User: The target is large ribosomal subunit protein eL8 from Cenarchaeum symbiosum.

Target sequence: MAKGYYVKFETPKDLVNPILEALRAATQSGKVKKGTNEATKAIERGTSKLVVIAEDVEPPEVVAHLPILCDEQGAAYAFVPSKQDLGKALGIDITSAAAILDSGDAQHIVDQVISSIAKIKGETGK

Starting minibinder: SENAILAGYQRSLINESSISDEKKRFLVRRLDLYFRALREAGIESVKPLSNMLRFIIDEIDNA

Folding the sequences together gives this model.
Amino acid sequence: MAKGYYVKFETPKDLVNPILEALRAATQSGKVKKGTNEATKAIERGTSKLVVIAEDVEPPEVVAHLPILCDEQGAAYAFVPSKQDLGKALGIDITSAAAILDSGDAQHIVDQVISSIAKIKGETGK
Amino acid sequence: SENAILAGYQRSLINESSISDEKKRFLVRRLDLYFRALREAGIESVKPLSNMLRFIIDEIDNA
Repeated sequence: MAKGYYVKFETPKDLVNPILEALRAATQSGKVKKGTNEATKAIERGTSKLVVIAEDVEPPEVVAHLPILCDEQGAAYAFVPSKQDLGKALGIDITSAAAILDSGDAQHIVDQVISSIAKIKGETGK
Repeated sequence: SENAILAGYQRSLINESSISDEKKRFLVRRLDLYFRALREAGIESVKPLSNMLRFIIDEIDNA
């Protein structure tokens, strides 16, 4: 499947598994909100540390607002290829988006992901 | 446009919510009028519609 038009930058392939690992760890030892509407609330309320968005969401309008809101709010976000992989990391079958509110044991991984994505966005002029 | 994307999401959020049909119509009308005013004024910043989204979320959650 082609990536949705809302995918604003290339998440490096070597960050995908760390992002999924961070979601697994934060789900168990921290706080993660699952789903697009819960992620949207976290962004608007300023409680999100990292938003994760699947690249294969159909229709793309379900998540297309998330990168826009993140850029406006200064909230960190990243993409993973598959909504199925994203759901599995959170202990559910499938989800289009999630937000880490409390990294728990994943803080080091989350901080590294945030730093890497910020560098990539600077390089692409975003 | 980015503002069109934000307005579209807000309209869907309102219509999919469990609030009354009367309140859905009120919020959708307010959203559509506000979006049109921003468009006609040439305002490209997404901040006004992001603020409207926060208001809509609160209206839905507090219903």

Advisor: Every structure and binding outcome discussed here is a computational prediction, not a measurement.

User: The first step is Ile5Val, in the binder's first helix, where isoleucine rests against target Ala64, His65 and Ile68. Should it be considered a gain-of-binding variant?

Advisor: No, it is predicted to lose binding relative to the starting design, and no reliable pose emerges. Valine is one carbon shorter and may not fill this patch.

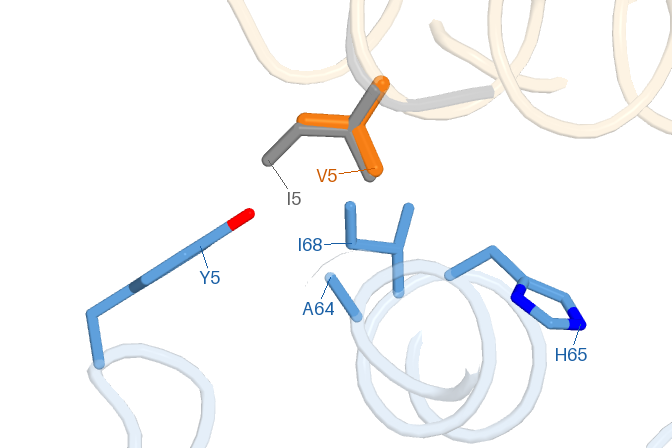
Ile5Val beside target Tyr5, Ala64, His65 and Ile68, with the old side chain gray, the new one orange and target residues blue. Only one of the repeated predictions is pictured each time, with dashes for its possible hydrogen bonds; some don't hold up in repeat predictions, and the text doesn't count them.

User: Ser50, in the binder's third helix, hydrogen-bonds to target Glu44. Does Ser50His confer improved recognition of the target?

Advisor: No, predicted recognition worsens, and the binder's placement becomes uncertain. The rigid ring may be unable to reproduce serine's hydrogen bond.

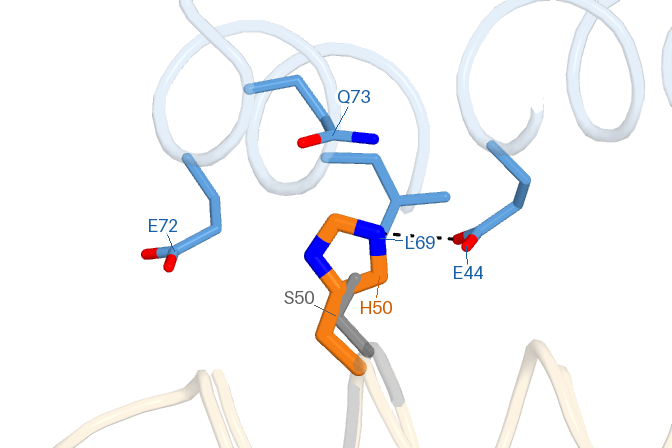
Ser50His with target Glu44, Leu69, Glu72 and Gln73.

User: Binder Ala37, in the second helix, and Asn51, in the third, make no consistent target contact. Would you expect Ala37Ser + Asn51Arg to destabilise the complex?

Advisor: No, the complex is predicted to be greatly stabilised, and this becomes the running best. Neither new residue touches the target consistently, so contacts do not explain the gain, and neither mutation can take the credit alone.

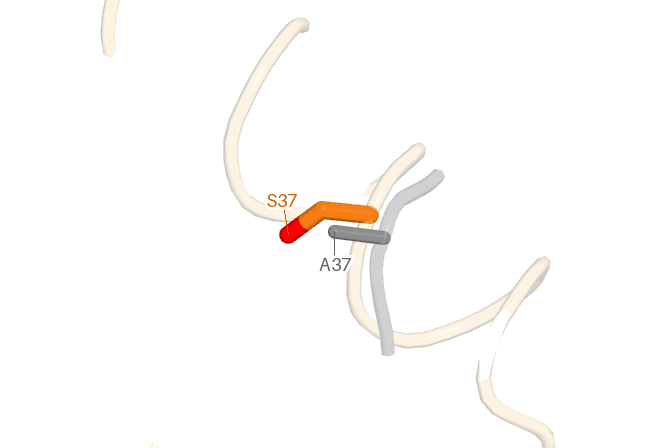
Ala37Ser, with no target residue near enough to draw.

User: In the first helix, binder Tyr9 hydrogen-bonds to target Asn37 and Thr40 and lies against Thr40 and His65. In the third, binder Ile57 leans on target Lys41 and Glu44. Does the binder bind better with Tyr9Gln + Ile57Asp?

Advisor: No, predicted binding is far worse than for the running best, with no dependable pose. Glutamine gives up the aromatic surface, and aspartate puts negative charge near target Glu44. Either could be responsible.

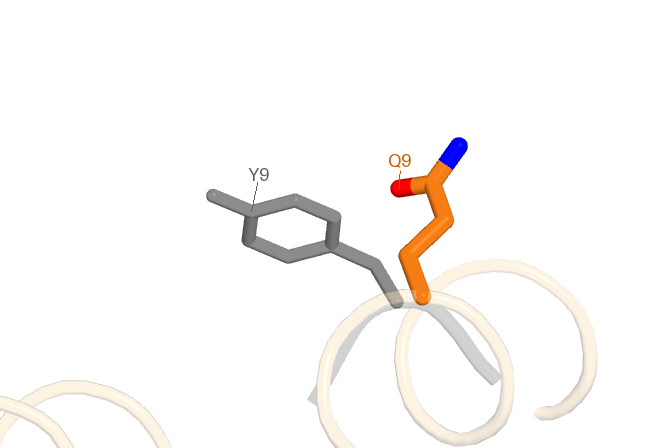
Tyr9Gln, with the old binder overlaid on the new pose and no target residue within drawing range.

User: Binder Glu2, in the first helix, forms a salt bridge with target Lys8 and touches Ile68. Binder Ser50 now hydrogen-bonds to target Glu44 and Glu72. Is it true that Glu2Tyr + Ser50Lys would impair recognition?

Advisor: True, recognition is predicted to suffer. Tyr2 hydrogen-bonds to target Lys8 and still touches Ile68. Lys50 lies along target Glu44, Leu69, Glu72 and Gln73, with a salt bridge to Glu44 and a hydrogen bond to Gln73. However, the salt bridge to Lys8 is gone, and binder Val46 loses contact with target Ile68. These losses may outweigh the gains, though the two mutations cannot be judged separately.

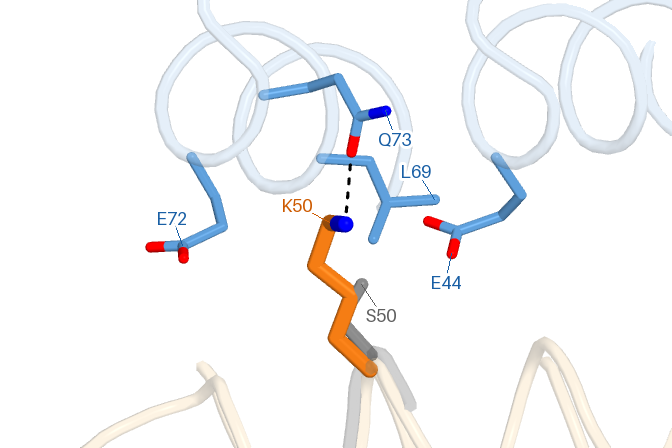
Ser50Lys with target Glu44, Leu69, Glu72 and Gln73.

User: Ser50Gln replaces the same serine, bonded to target Glu44 and Glu72. Should it count as a gain-of-binding variant?

Advisor: No, it shows a large predicted loss. Gln50 touches target Leu69 and Gln73 but makes neither hydrogen bond, and binder Leu13 loses contact with target Asn37. Leaving both acidic groups without this partner probably contributes.

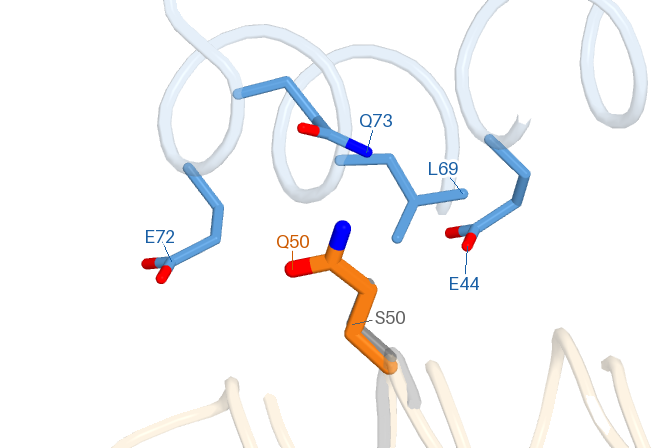
Ser50Gln with target Glu44, Leu69, Glu72 and Gln73.

User: Tyr9Arg + Ser50His replaces the tyrosine at target Asn37, Thr40 and His65 and the serine at Glu44 and Glu72. Does it improve recognition?

Advisor: No, modelled recognition worsens sharply, and no trustworthy pose appears. Histidine was already unfavorable alone in the starting design, and losing the tyrosine ring may add to the cost.

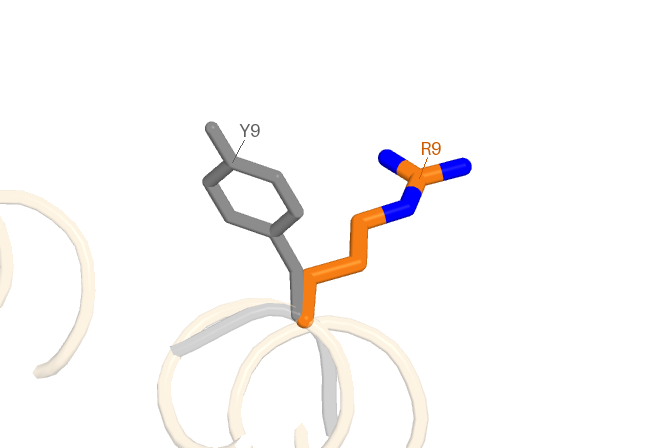
Tyr9Arg, with the old binder overlaid on the new pose and no target residue close enough to show.

User: Binder Val46, in the third helix, sits against target Ile68 and Glu72. Would you expect Val46Thr to destabilise the complex?

Advisor: No, predicted stability stays about the same, and the running best keeps valine. Thr46 retains only the Ile68 contact. Binder Lys47 gains a backbone hydrogen bond with target Glu72, while binder Ser50 loses its bond to target Glu44. Threonine resembles valine in shape, and these changes may cancel out.

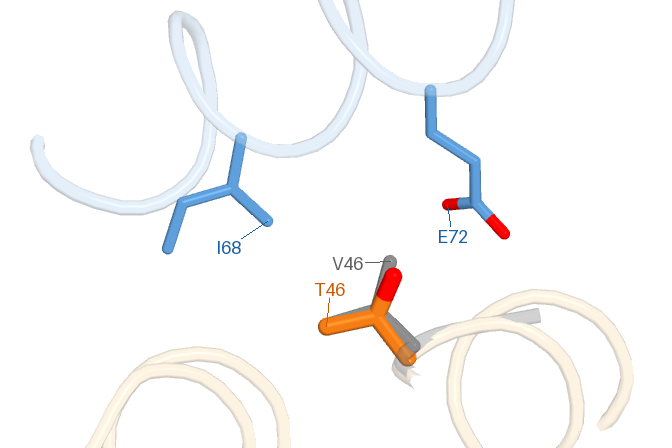
Val46Thr with target Ile68 and Glu72.

User: Does the binder bind better with Ser50Glu, again replacing the hydroxyl that bonds to target Glu44 and Glu72?

Advisor: No, it is predicted to bind much worse, without a well-defined pose. A carboxylate is probably repelled by those two glutamates.

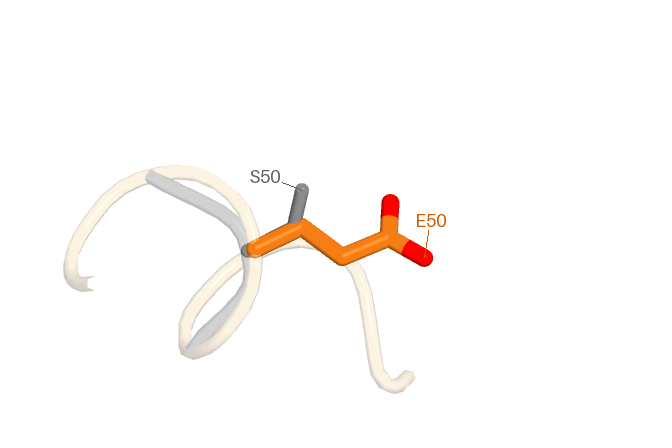
Ser50Glu, with the old binder overlaid on the new pose and no target residue near enough to draw.

User: Binder Leu53, in the third helix, nestles against target Glu44 and Leu69. Leu53Trp would impair recognition: true?

Advisor: True, predicted recognition is severely impaired, and the binder cannot be placed reliably. The indole is probably too bulky for the space leucine occupies.

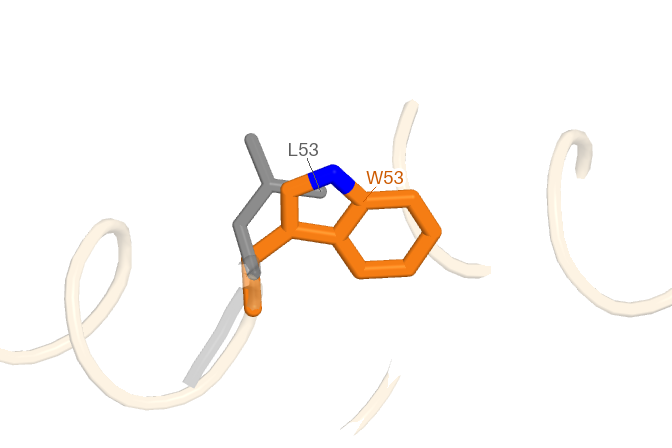
Leu53Trp, with the old binder overlaid on the new pose and no target residue within drawing range.

User: Binder Gln10, in the first helix, has no lasting target contact. Should Gln10Met be considered a gain-of-binding variant?

Advisor: Yes, the predicted gain is large, and it joins Ala37Ser + Asn51Arg in the running best. Met10 has no lasting target contact either, and binder Leu6 stops touching target Ile68, so the contacts offer no explanation. An effect on the binder's own helix packing is possible, but speculative.

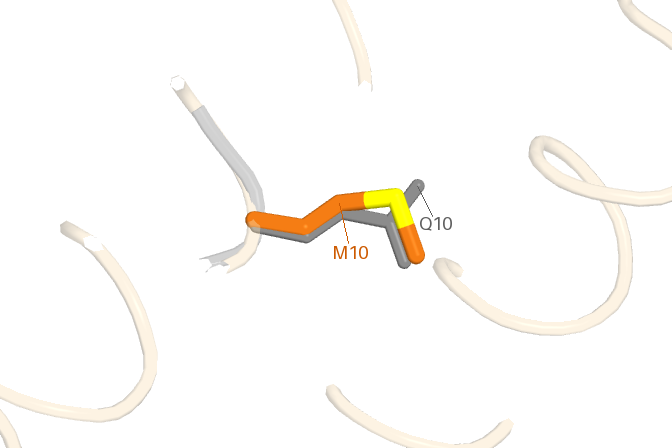
Gln10Met, with no target residue close enough to show.

User: Binder Arg54, in the third helix, only grazes target Glu44 in the running best. Does Arg54His confer improved recognition?

Advisor: No, computed recognition becomes far worse. His54 also just brushes Glu44, so direct contacts do not account for the drop. Losing positive charge near an acidic surface may matter.

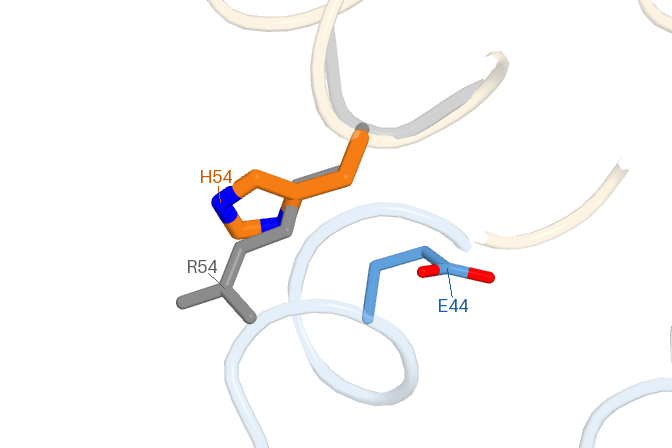
Arg54His with target Glu44.

User: Ile5Lys replaces the binder isoleucine lying against target Ala64, His65 and Ile68. Would you expect it to destabilise the complex?

Advisor: Yes, strong destabilisation is predicted, with no convincing pose. Burying a charge on this largely nonpolar patch is probably costly. Together with the valine result, this suggests a need for both hydrophobicity and sufficient size.

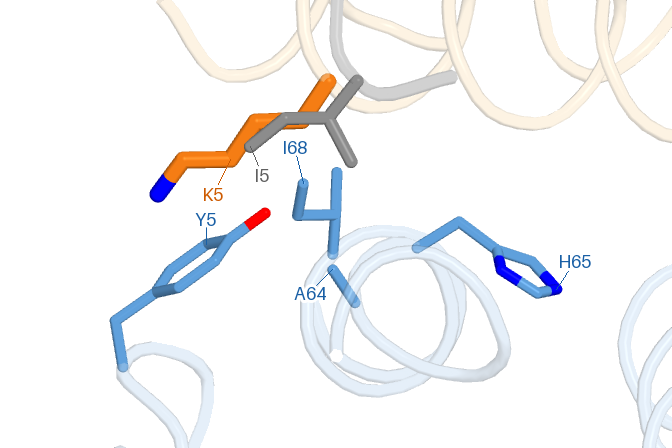
Ile5Lys with target Tyr5, Ala64, His65 and Ile68.

User: Binder Val46 touches target Ile68 and Glu72, and binder Ser50 now hydrogen-bonds to target Glu44 and Gln73. Is binding better with Val46Tyr + Ser50Lys?

Advisor: No, it is expected to be much worse, and the pose is unresolved. Tyrosine may crowd a site that accepts valine or threonine, but its effect cannot be separated from that of lysine.

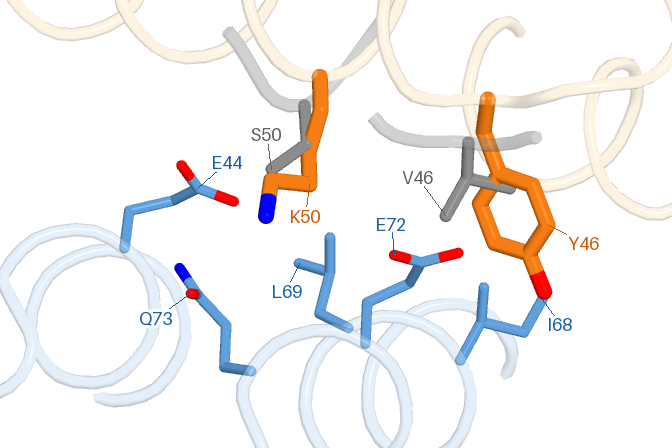
Val46Tyr + Ser50Lys with target Glu44, Ile68, Leu69, Glu72 and Gln73.

User: Ser50Arg replaces that serine, bonded to target Glu44 and Gln73. Is it true that it would impair recognition?

Advisor: Not true; predicted recognition improves, and the mutation enters the running best. Arg50 forms a salt bridge with target Glu44, lies against Leu69 and Glu72, and hydrogen-bonds to Gln73. Binder Arg54 also settles against target Glu44. The guanidinium group probably suits this acidic site by combining positive charge with several hydrogen-bond donors. Lysine made similar contacts in one losing pair but never appeared alone, so whether charge is enough remains open.

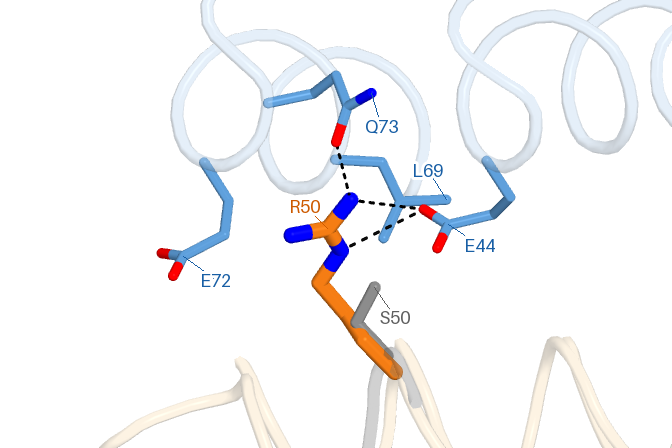
Ser50Arg with target Glu44, Leu69, Glu72 and Gln73.

User: Which design is best overall?

Advisor: The one carrying Gln10Met + Ala37Ser + Ser50Arg + Asn51Arg. Its predicted binding is far better than that of the starting design, and its interface is modelled with confidence.

Final sequence: SENAILAGYMRSLINESSISDEKKRFLVRRLDLYFRSLREAGIESVKPLRRMLRFIIDEIDNA

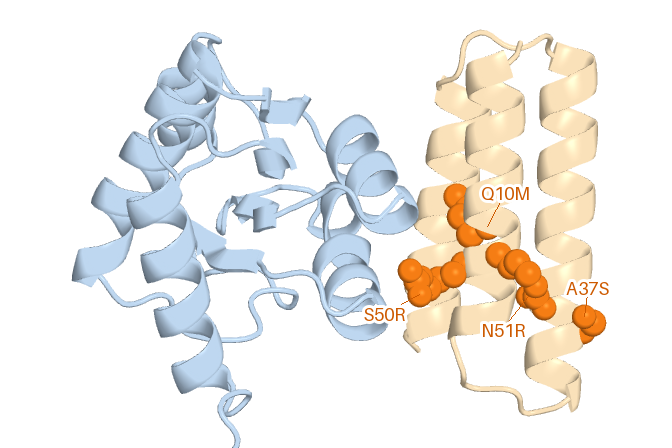
The whole final complex, with the target pale blue, the binder pale orange and side chains that differ from the start as orange spheres.

User: What does this target want from a binder?

Advisor: The predictions favor an interface carried by the binder's first and third helices. Aliphatic side chains at binder Ile5, Leu6, Val46 and Leu53 cover the target patch of Ala64, His65, Ile68 and Leu69, with threonine tolerated at position 46. Binder Tyr9 supplies a ring against target Thr40 and His65 and hydrogen bonds to Asn37 and Thr40, while binder Ile57 rests on target Lys41 and Glu44.

They also favor complementary charges: binder Arg50 and Arg54 with target Glu44, binder Lys47 with target Glu72, and binder Asp61 with target Lys41 and Arg45, although positions 47 and 61 were never varied. Binder Met10 and the pair of Ser37 and Arg51 are worth keeping despite having no consistent target contact.

On the binder, the predictions argue against a shorter or charged residue at position 5, tryptophan at 53, histidine at 54, and histidine, glutamine or glutamate at 50. Replacing Tyr9, or introducing Tyr2, Tyr46, Lys50 or Asp57, also looks unfavorable, though that evidence comes only from paired mutations.